# Designing a minibinder against KdsC

The target is 3-deoxy-D-manno-octulosonate 8-phosphate phosphatase KdsC from Magnetococcales.

Target sequence: MMATAEPWQGTLGDKGRRIRLIALDVDGVLTDGGIYYGNAGEELKRFHVRDGLGVRLMVDAGIQVGVITARRSELVARRAKELGMTFIHQGVKDKWHCFEQQITQLNIPLEQCGFMGDDLIDLPILTRVGLATTPADGHAEVKKRVDWVAPQPGGNGAVRALADQILQLQGHWDGVLAKYDALP

Starting binder sequence: RRILRPSDEDDENVRVVRLILRRFNIDPDNVEIIVDDDDDDGDGIVYIAIYYVRDGEDPSFIWFRRRRRR

The two are predicted to dock like this:
């Protein structure tokens, strides 16, 4: 069930209003963190339907949204393309360097960037970015260091909860609701 | 694209989907299975989507990628 949370207040609200770019980890953020391979090269990932709409709505609102992941997956490439993501970086060994290059290319300063990550490999980005976030089931050391811990777990609404906050804070929410109210 | 049922047991994809459903404890009576087997490049890759809802949870889906068997 989708629920509308109160918009962030104070400093967190200010950070949300500044965001022009959101980068996401995949495993444990867009997925539940499970990694599934078969002996014949089969690959499986579980995604959350509502997270996808959240990403699409942010992209439609003009926010740059993309993924930075240490793993390679054709399913991730397909999902990112389906959602209209602006950038896709897979097989990344140095997530901070990758992130820094991407935001420089887009000419977006760090204070206007957000990131959602769930584990220690994400800390170099999370400790520098303007809006650092993690799912409810993120690593304990990550939770201590981020600006916001989503009430939902990774792959089960955490990304959607972030999207809903950004869209509300930036004044897009009424337009989103009007769009769906007008559908046949 | 093709919509499959868990009861389509002659389909090689359904056999694998049934194993996935059991592993994730998903009721096979409440799923939608979509197979995208357009082999544009002749690489034999099949994409399967399993859309499901479990009690008390948001809708989710599993994407599964496999090479077609001969």
């Amino acid at each position: 069930m989708m629920a509308t949370a109160e918009p962030w207040q104070g400093t967190l609200g200010d950070k949300g209003r500044r965001i022009r770019l959101i980068a996401l980890d995949v495993d444990g953020v867009l997925t539940d963190g499970g990694i599934y391979y078969g002996n014949a090269g089969e690959e499986l990932k579980r995604f959350h339907v509502r997270d996808g709409l959240g990403v699409r709505l942010m992209v439609d609102a003009g926010i740059q949204v993309g993924v930075i992941t240490a793993r390679r997956s054709e399913l991730v490439a397909r999902r990112a393309k389906e959602l209209g993501m602006t950038f896709i970086h897979q097989g990344v060994k140095d997530k901070w360097h990758c992130f820094e290059q991407q935001i420089t290319q887009l000419n977006i300063p760090l204070e206007q960037c957000g990131f959602m990550g769930d584990d220690l490999i994400d800390l170099p980005i999370l400790t520098r970015v303007g809006l650092a976030t993690t799912p409810a089931d993120g690593h304990a050391e990550v939770k201590k260091r981020v600006d916001w811990v989503a009430p939902q777990p990774g792959g089960n609404g955490a990304v959607r909860a972030l999207a809903d906050q950004i869209l509300q804070l930036q004044g897009h929410w009424d337009g989103v609701l009007a769009k769906y109210d007008a559908l046949p | 694209r093709r919509i499959l049922r868990p009861s389509d047991e002659d389909d090689e994809n359904v056999r694998v989907v049934r194993l996935i459903l059991r592993r994730f404890n998903i009721d096979p009576d409440n799923v939608e299975i979509i197979v995208d087997d357009d082999d544009d490049d002749g690489d034999g890759i099949v994409y399967i989507a399993i859309y499901y809802v479990r009690d008390g949870e948001d809708p989710s889906f599993i994407w599964f990628r496999r090479r077609r068997r001969r």

Nothing here was measured in an experiment: all structures and binding effects are computational predictions.

## D43N

Binder D43 lies in a loop with no lasting hold on the target. Does removing its charge with D43N matter?

Result: The variant ranks about level with the starting design, which is kept. N43 also stays clear of the target, probably leaving the charge little to influence.

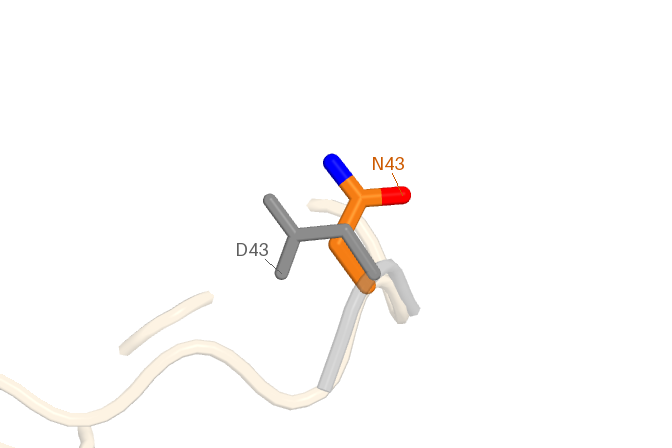
D43N, with no target residue near enough to draw; close-ups show the old side chain in gray, the new in orange and target residues in blue. The close-ups each come from a single predicted structure, whose polar contacts are dashed; the description keeps to bonds found in a majority of the models.

## F24N

F24, on the binder's first helix, rests against target Y36 and L44. What does the small, polar replacement F24N do?

Result: It is computed to be strongly unfavorable and is dropped. No reliable bound arrangement emerges. Asparagine probably cannot cover this hydrophobic patch as the phenyl ring does.

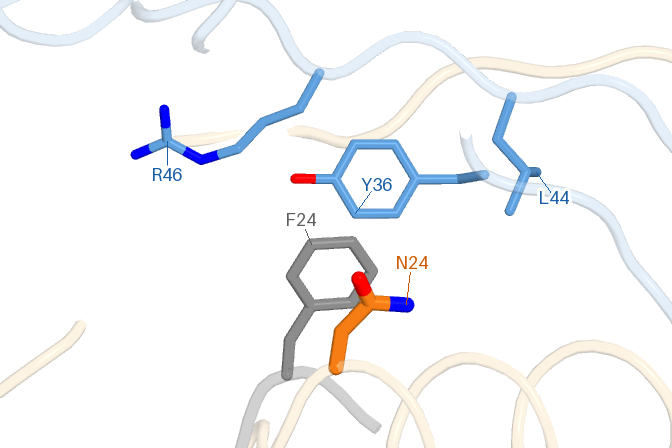
F24N with target Y36, L44 and R46.

## F61M

F61, in binder strand 4, pairs its backbone with target F47 and contacts F47, V49 and R79. How does F61M fare?

Result: The variant ranks much higher and becomes the best design so far. M61 retains all those contacts. Binder Y51 and W63 now hydrogen-bond to target E82, in W63's case replacing a packing contact, and target E74 touches binder Y47 instead of R65. Flexible methionine may let its neighbors settle more comfortably than a rigid ring does.

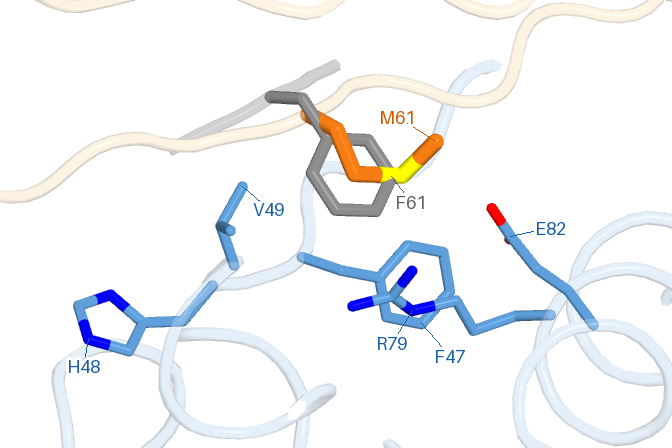
F61M with target F47, H48, V49, R79 and E82.

## D58L

Binder loop residue D58 lies against target H48 and R50, forming a hydrogen bond with the first and a salt bridge with the second. What follows from D58L?

Result: The change is expected to hurt badly, so D58 stays. Leucine touches both residues but makes neither polar bond. That loss likely outweighs the contacts gained elsewhere, including a salt bridge from binder R65 to target E74.

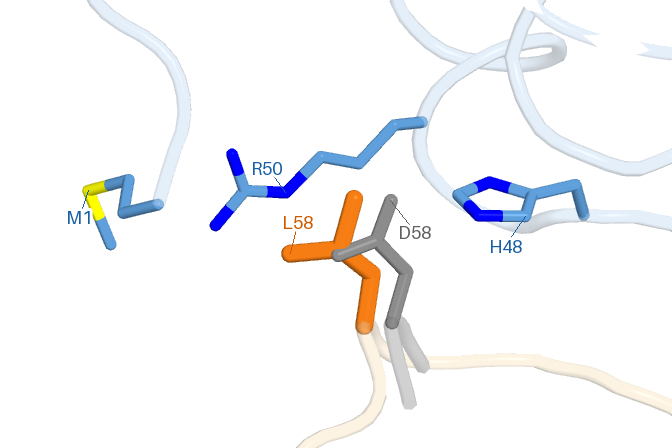
D58L with target M1, H48 and R50.

## P59Y

P59, in the same binder loop, touches target V49 and shares a backbone hydrogen bond with it. What is the effect of P59Y?

Result: This variant ranks far lower and is set aside. Y59 keeps both V49 contacts, but the hydrogen bonds from binder D58 to target H48 and binder Y51 to target E82 disappear, as does binder Y47's contact with target E74. Proline's rigidity may hold the surrounding residues in position.

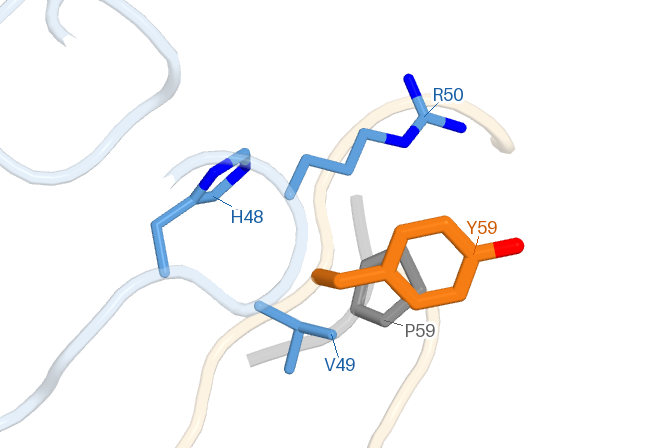
P59Y with target H48, V49 and R50.

## R69L

R69, in the binder's tail, makes no persistent target contact. Does R69L make a difference?

Result: The change is computed to be roughly neutral and is not adopted. Binder Y51 gains a contact with target V49, but L69 finds no partner, suggesting that this position contributes little.

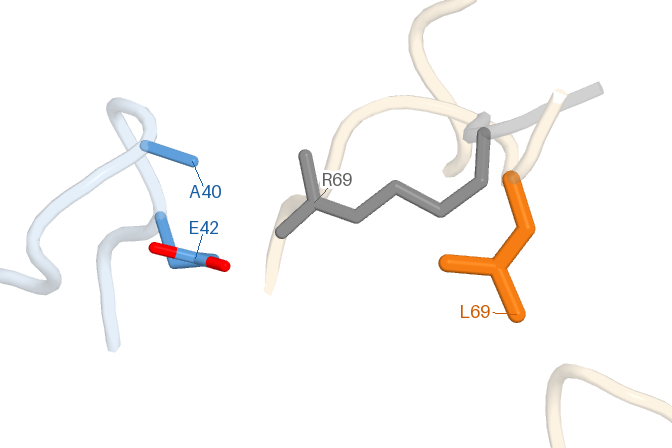
R69L with target A40 and E42.

## I62L

I62, in binder strand 4, sits against target L44 and R46. How does I62L, a swap between isomers, compare?

Result: It ranks lower, and isoleucine is retained. Leucine touches the same residues and binder Y51 gains target V49, so the contacts do not explain the drop. Isoleucine's branching next to the backbone may suit a strand better.

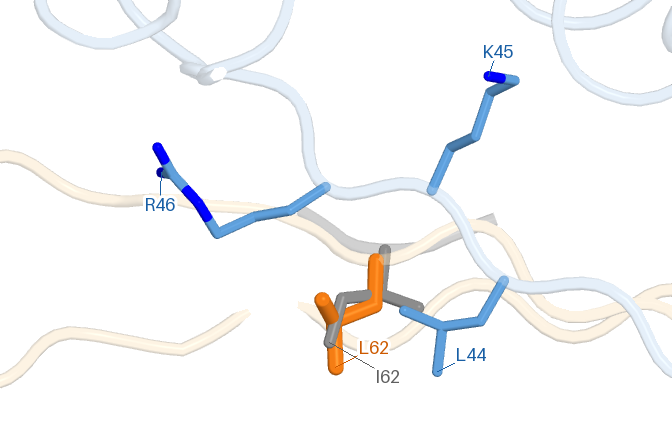
I62L with target L44, K45 and R46.

## Y52R

Y52, in binder strand 3, only grazes target R46. What happens with Y52R?

Result: A large unfavorable effect is computed, and the change is discarded. The binder's placement on the target becomes uncertain. A positive charge beside R46 may be repelled, and tyrosine may also support the binder's own fold.

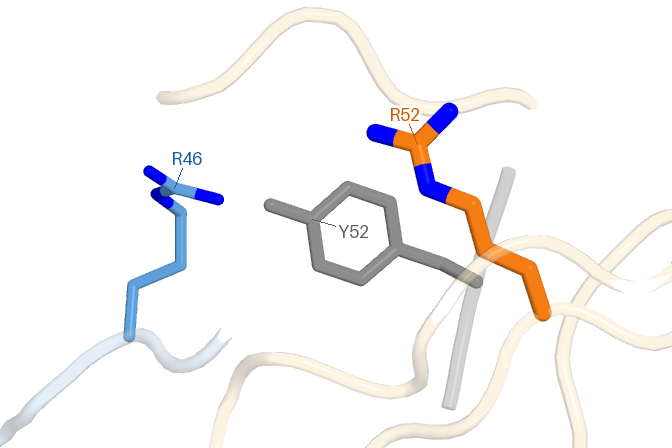
Y52R, laid onto the earlier design's pose, with target R46.

## Y47E

Y47, also in binder strand 3, lies across target helix residues E74, L75 and R78. What does an acid do here, in Y47E?

Result: The change is expected to hurt considerably and is not kept. The variant has no dependable binding pose. Although glutamate could pair with R78, it probably covers L75 poorly and clashes in charge with E74.

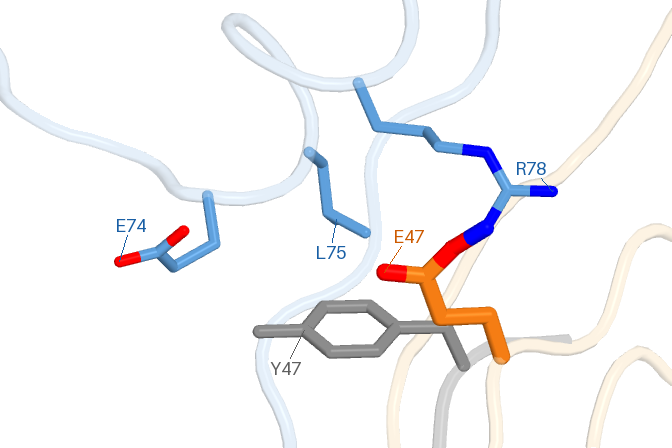
Y47E with target E74, L75 and R78.

## S60H

S60, in binder strand 4, touches and hydrogen-bonds to target R46. How does the larger side chain of S60H do?

Result: It is computed to be favorable, and this variant becomes the best design so far. H60 gives up that hydrogen bond but lies against target R46, F47 and H48 and hydrogen-bonds to the backbone of target G155. Binder F24 also reaches target R46, and binder R65 reaches target E43. The broader contact likely outweighs the lost bond and the new proximity of binder R54 to the similarly charged R46.

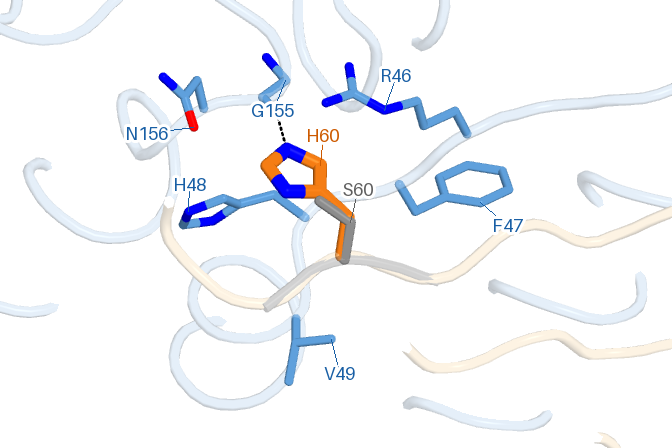
S60H with target R46, F47, H48, V49, G155 and N156.

## Y51G

Y51, in binder strand 3, hydrogen-bonds to target E82. What comes of removing its side chain with Y51G?

Result: The ranking falls much lower, so Y51 remains. Glycine makes no stable target contact, and binder M61 loses its packing against target F47, V49 and R79. The tyrosine appears to brace M61 as well as supplying its own bond.

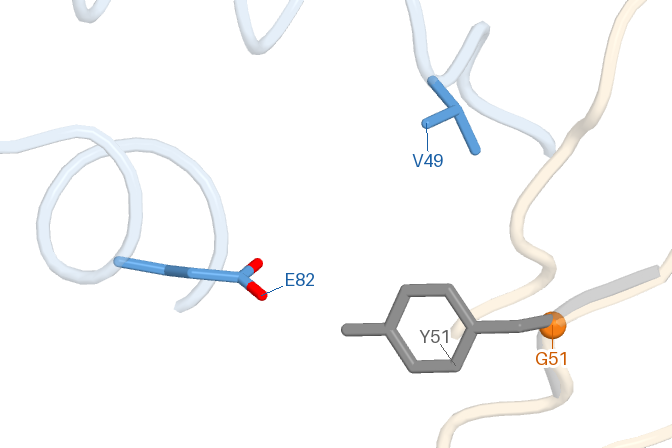
Y51G with target V49 and E82.

## F24Y

Binder helix residue F24 now contacts target L44 and R46. What does the added hydroxyl of F24Y bring?

Result: The change is expected to hurt and is left out. Y24 keeps both contacts, while binder R65 stops packing against target E43. The hydroxyl gains no hydrogen bond to the target; together with F24N, this suggests the site prefers a fully nonpolar side chain.

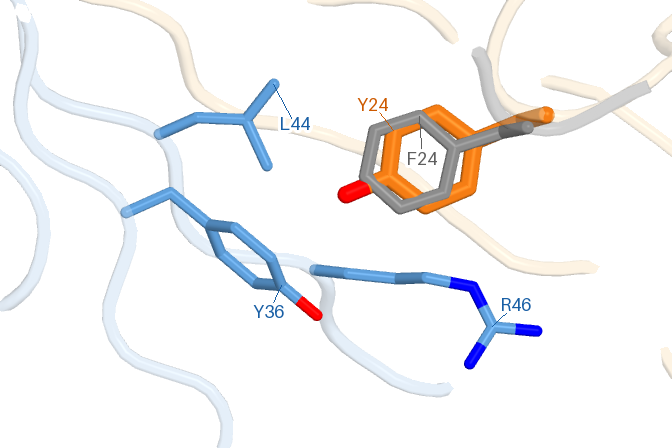
F24Y with target Y36, L44 and R46.

## R65L

R65, in binder strand 4, pairs its backbone with target E43 and touches E43 and L75. How does R65L fare?

Result: It ranks far below the best design so far and is dropped. L65 touches target E74 and L75, but the E43 pairing is gone. Binder Y51 and W63 lose their hydrogen bonds to target E82, and W63 loses target L75. Arginine's length and charge may help seat the strand between the acidic E43 and E74.

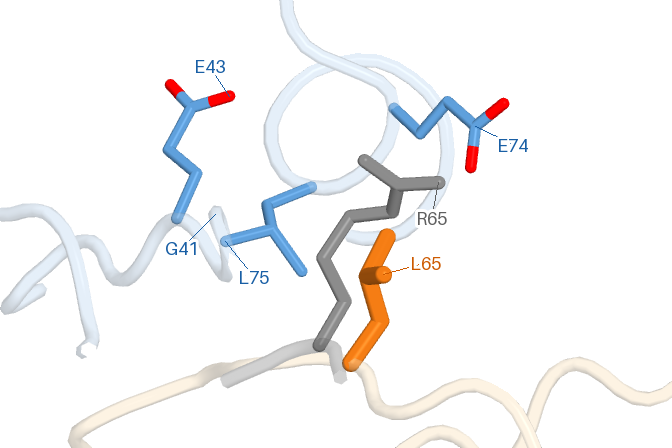
R65L with target G41, E43, E74 and L75.

## Y52W

Binder Y52, in strand 3, now hydrogen-bonds to target R46. What does the bulkier ring of Y52W do?

Result: The change is computed to be highly unfavorable, and tyrosine stays. W52 touches R46 without the hydrogen bond; binder F24 loses R46, and binder H60 loses target F47. Like arginine, tryptophan lacks a hydroxyl to accept a bond from R46, and its bulk may displace neighbors.

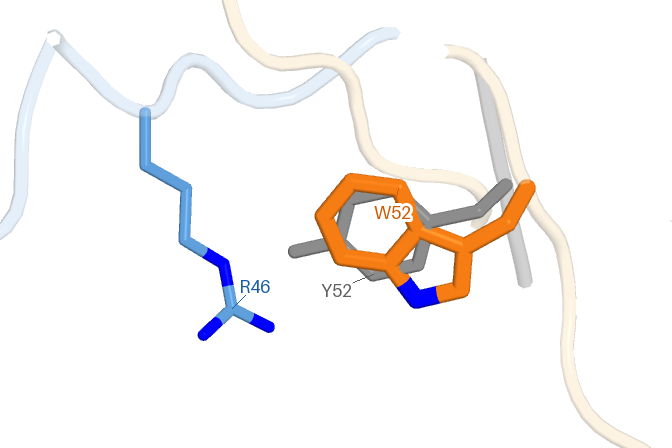
Y52W with target R46.

## R66W

R66, in binder strand 4, just brushes target E42. What is the effect of R66W?

Result: The change is expected to help and is carried forward. W66 lies against E42. Its broad ring probably offers more contact surface than the mobile arginine, which forms no salt bridge there despite the opposite charges.

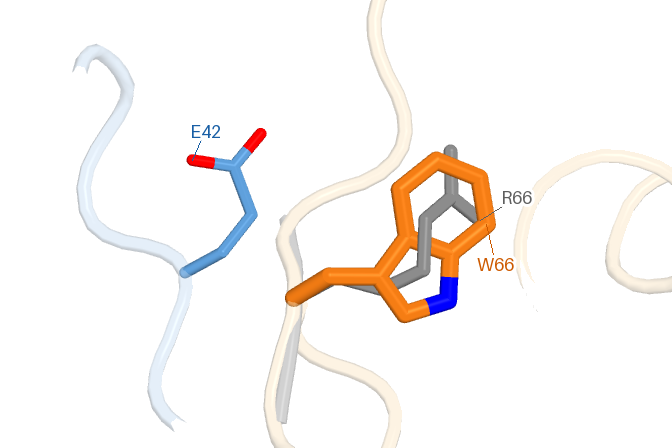
R66W with target E42.

## The final design

The best design overall is S60H+F61M+R66W. It ranks far higher than the start, and its interface is predicted with confidence.

Final binder sequence: RRILRPSDEDDENVRVVRLILRRFNIDPDNVEIIVDDDDDDGDGIVYIAIYYVRDGEDPHMIWFRWRRRR

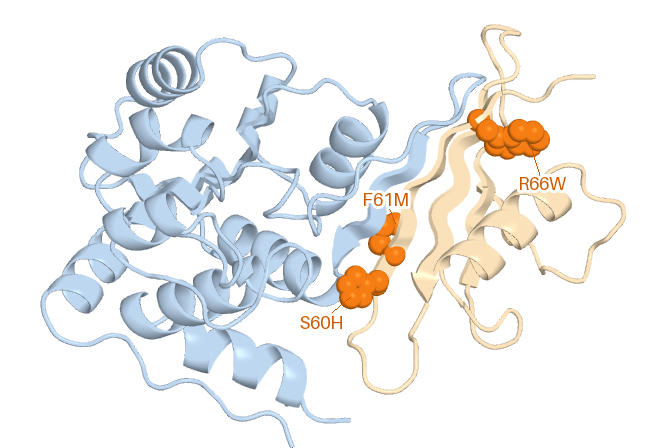
The final complex, with the target in pale blue, the binder in pale orange and the side chains that differ from the start as orange spheres.

## What this target wants from a binder

The predictions favor a binder strand running alongside the target's, with backbone hydrogen bonds from binder P59, M61, W63 and R65 to target V49, F47, K45 and E43, respectively. Along this stretch they favor rigid proline at 59, histidine reaching target G155 at 60, flexible methionine at 61, branched isoleucine at 62, arginine at 65 and tryptophan against target E42 at 66.

Around that strand, the computed interface calls for nonpolar F24 over target L44, aromatic Y47 against target L75, and acidic D58 beside target H48 and R50. Binder Y51 and Y52 supply hydrogen bonds to target E82 and R46.

The predictions argue against adding polarity at binder position 24, an acid at 47, leucine at 58, 62 or 65, and giving up the proline at 59 or the tyrosines at 51 and 52. The changes tried at binder positions 43 and 69, which lack lasting target contacts, make little predicted difference.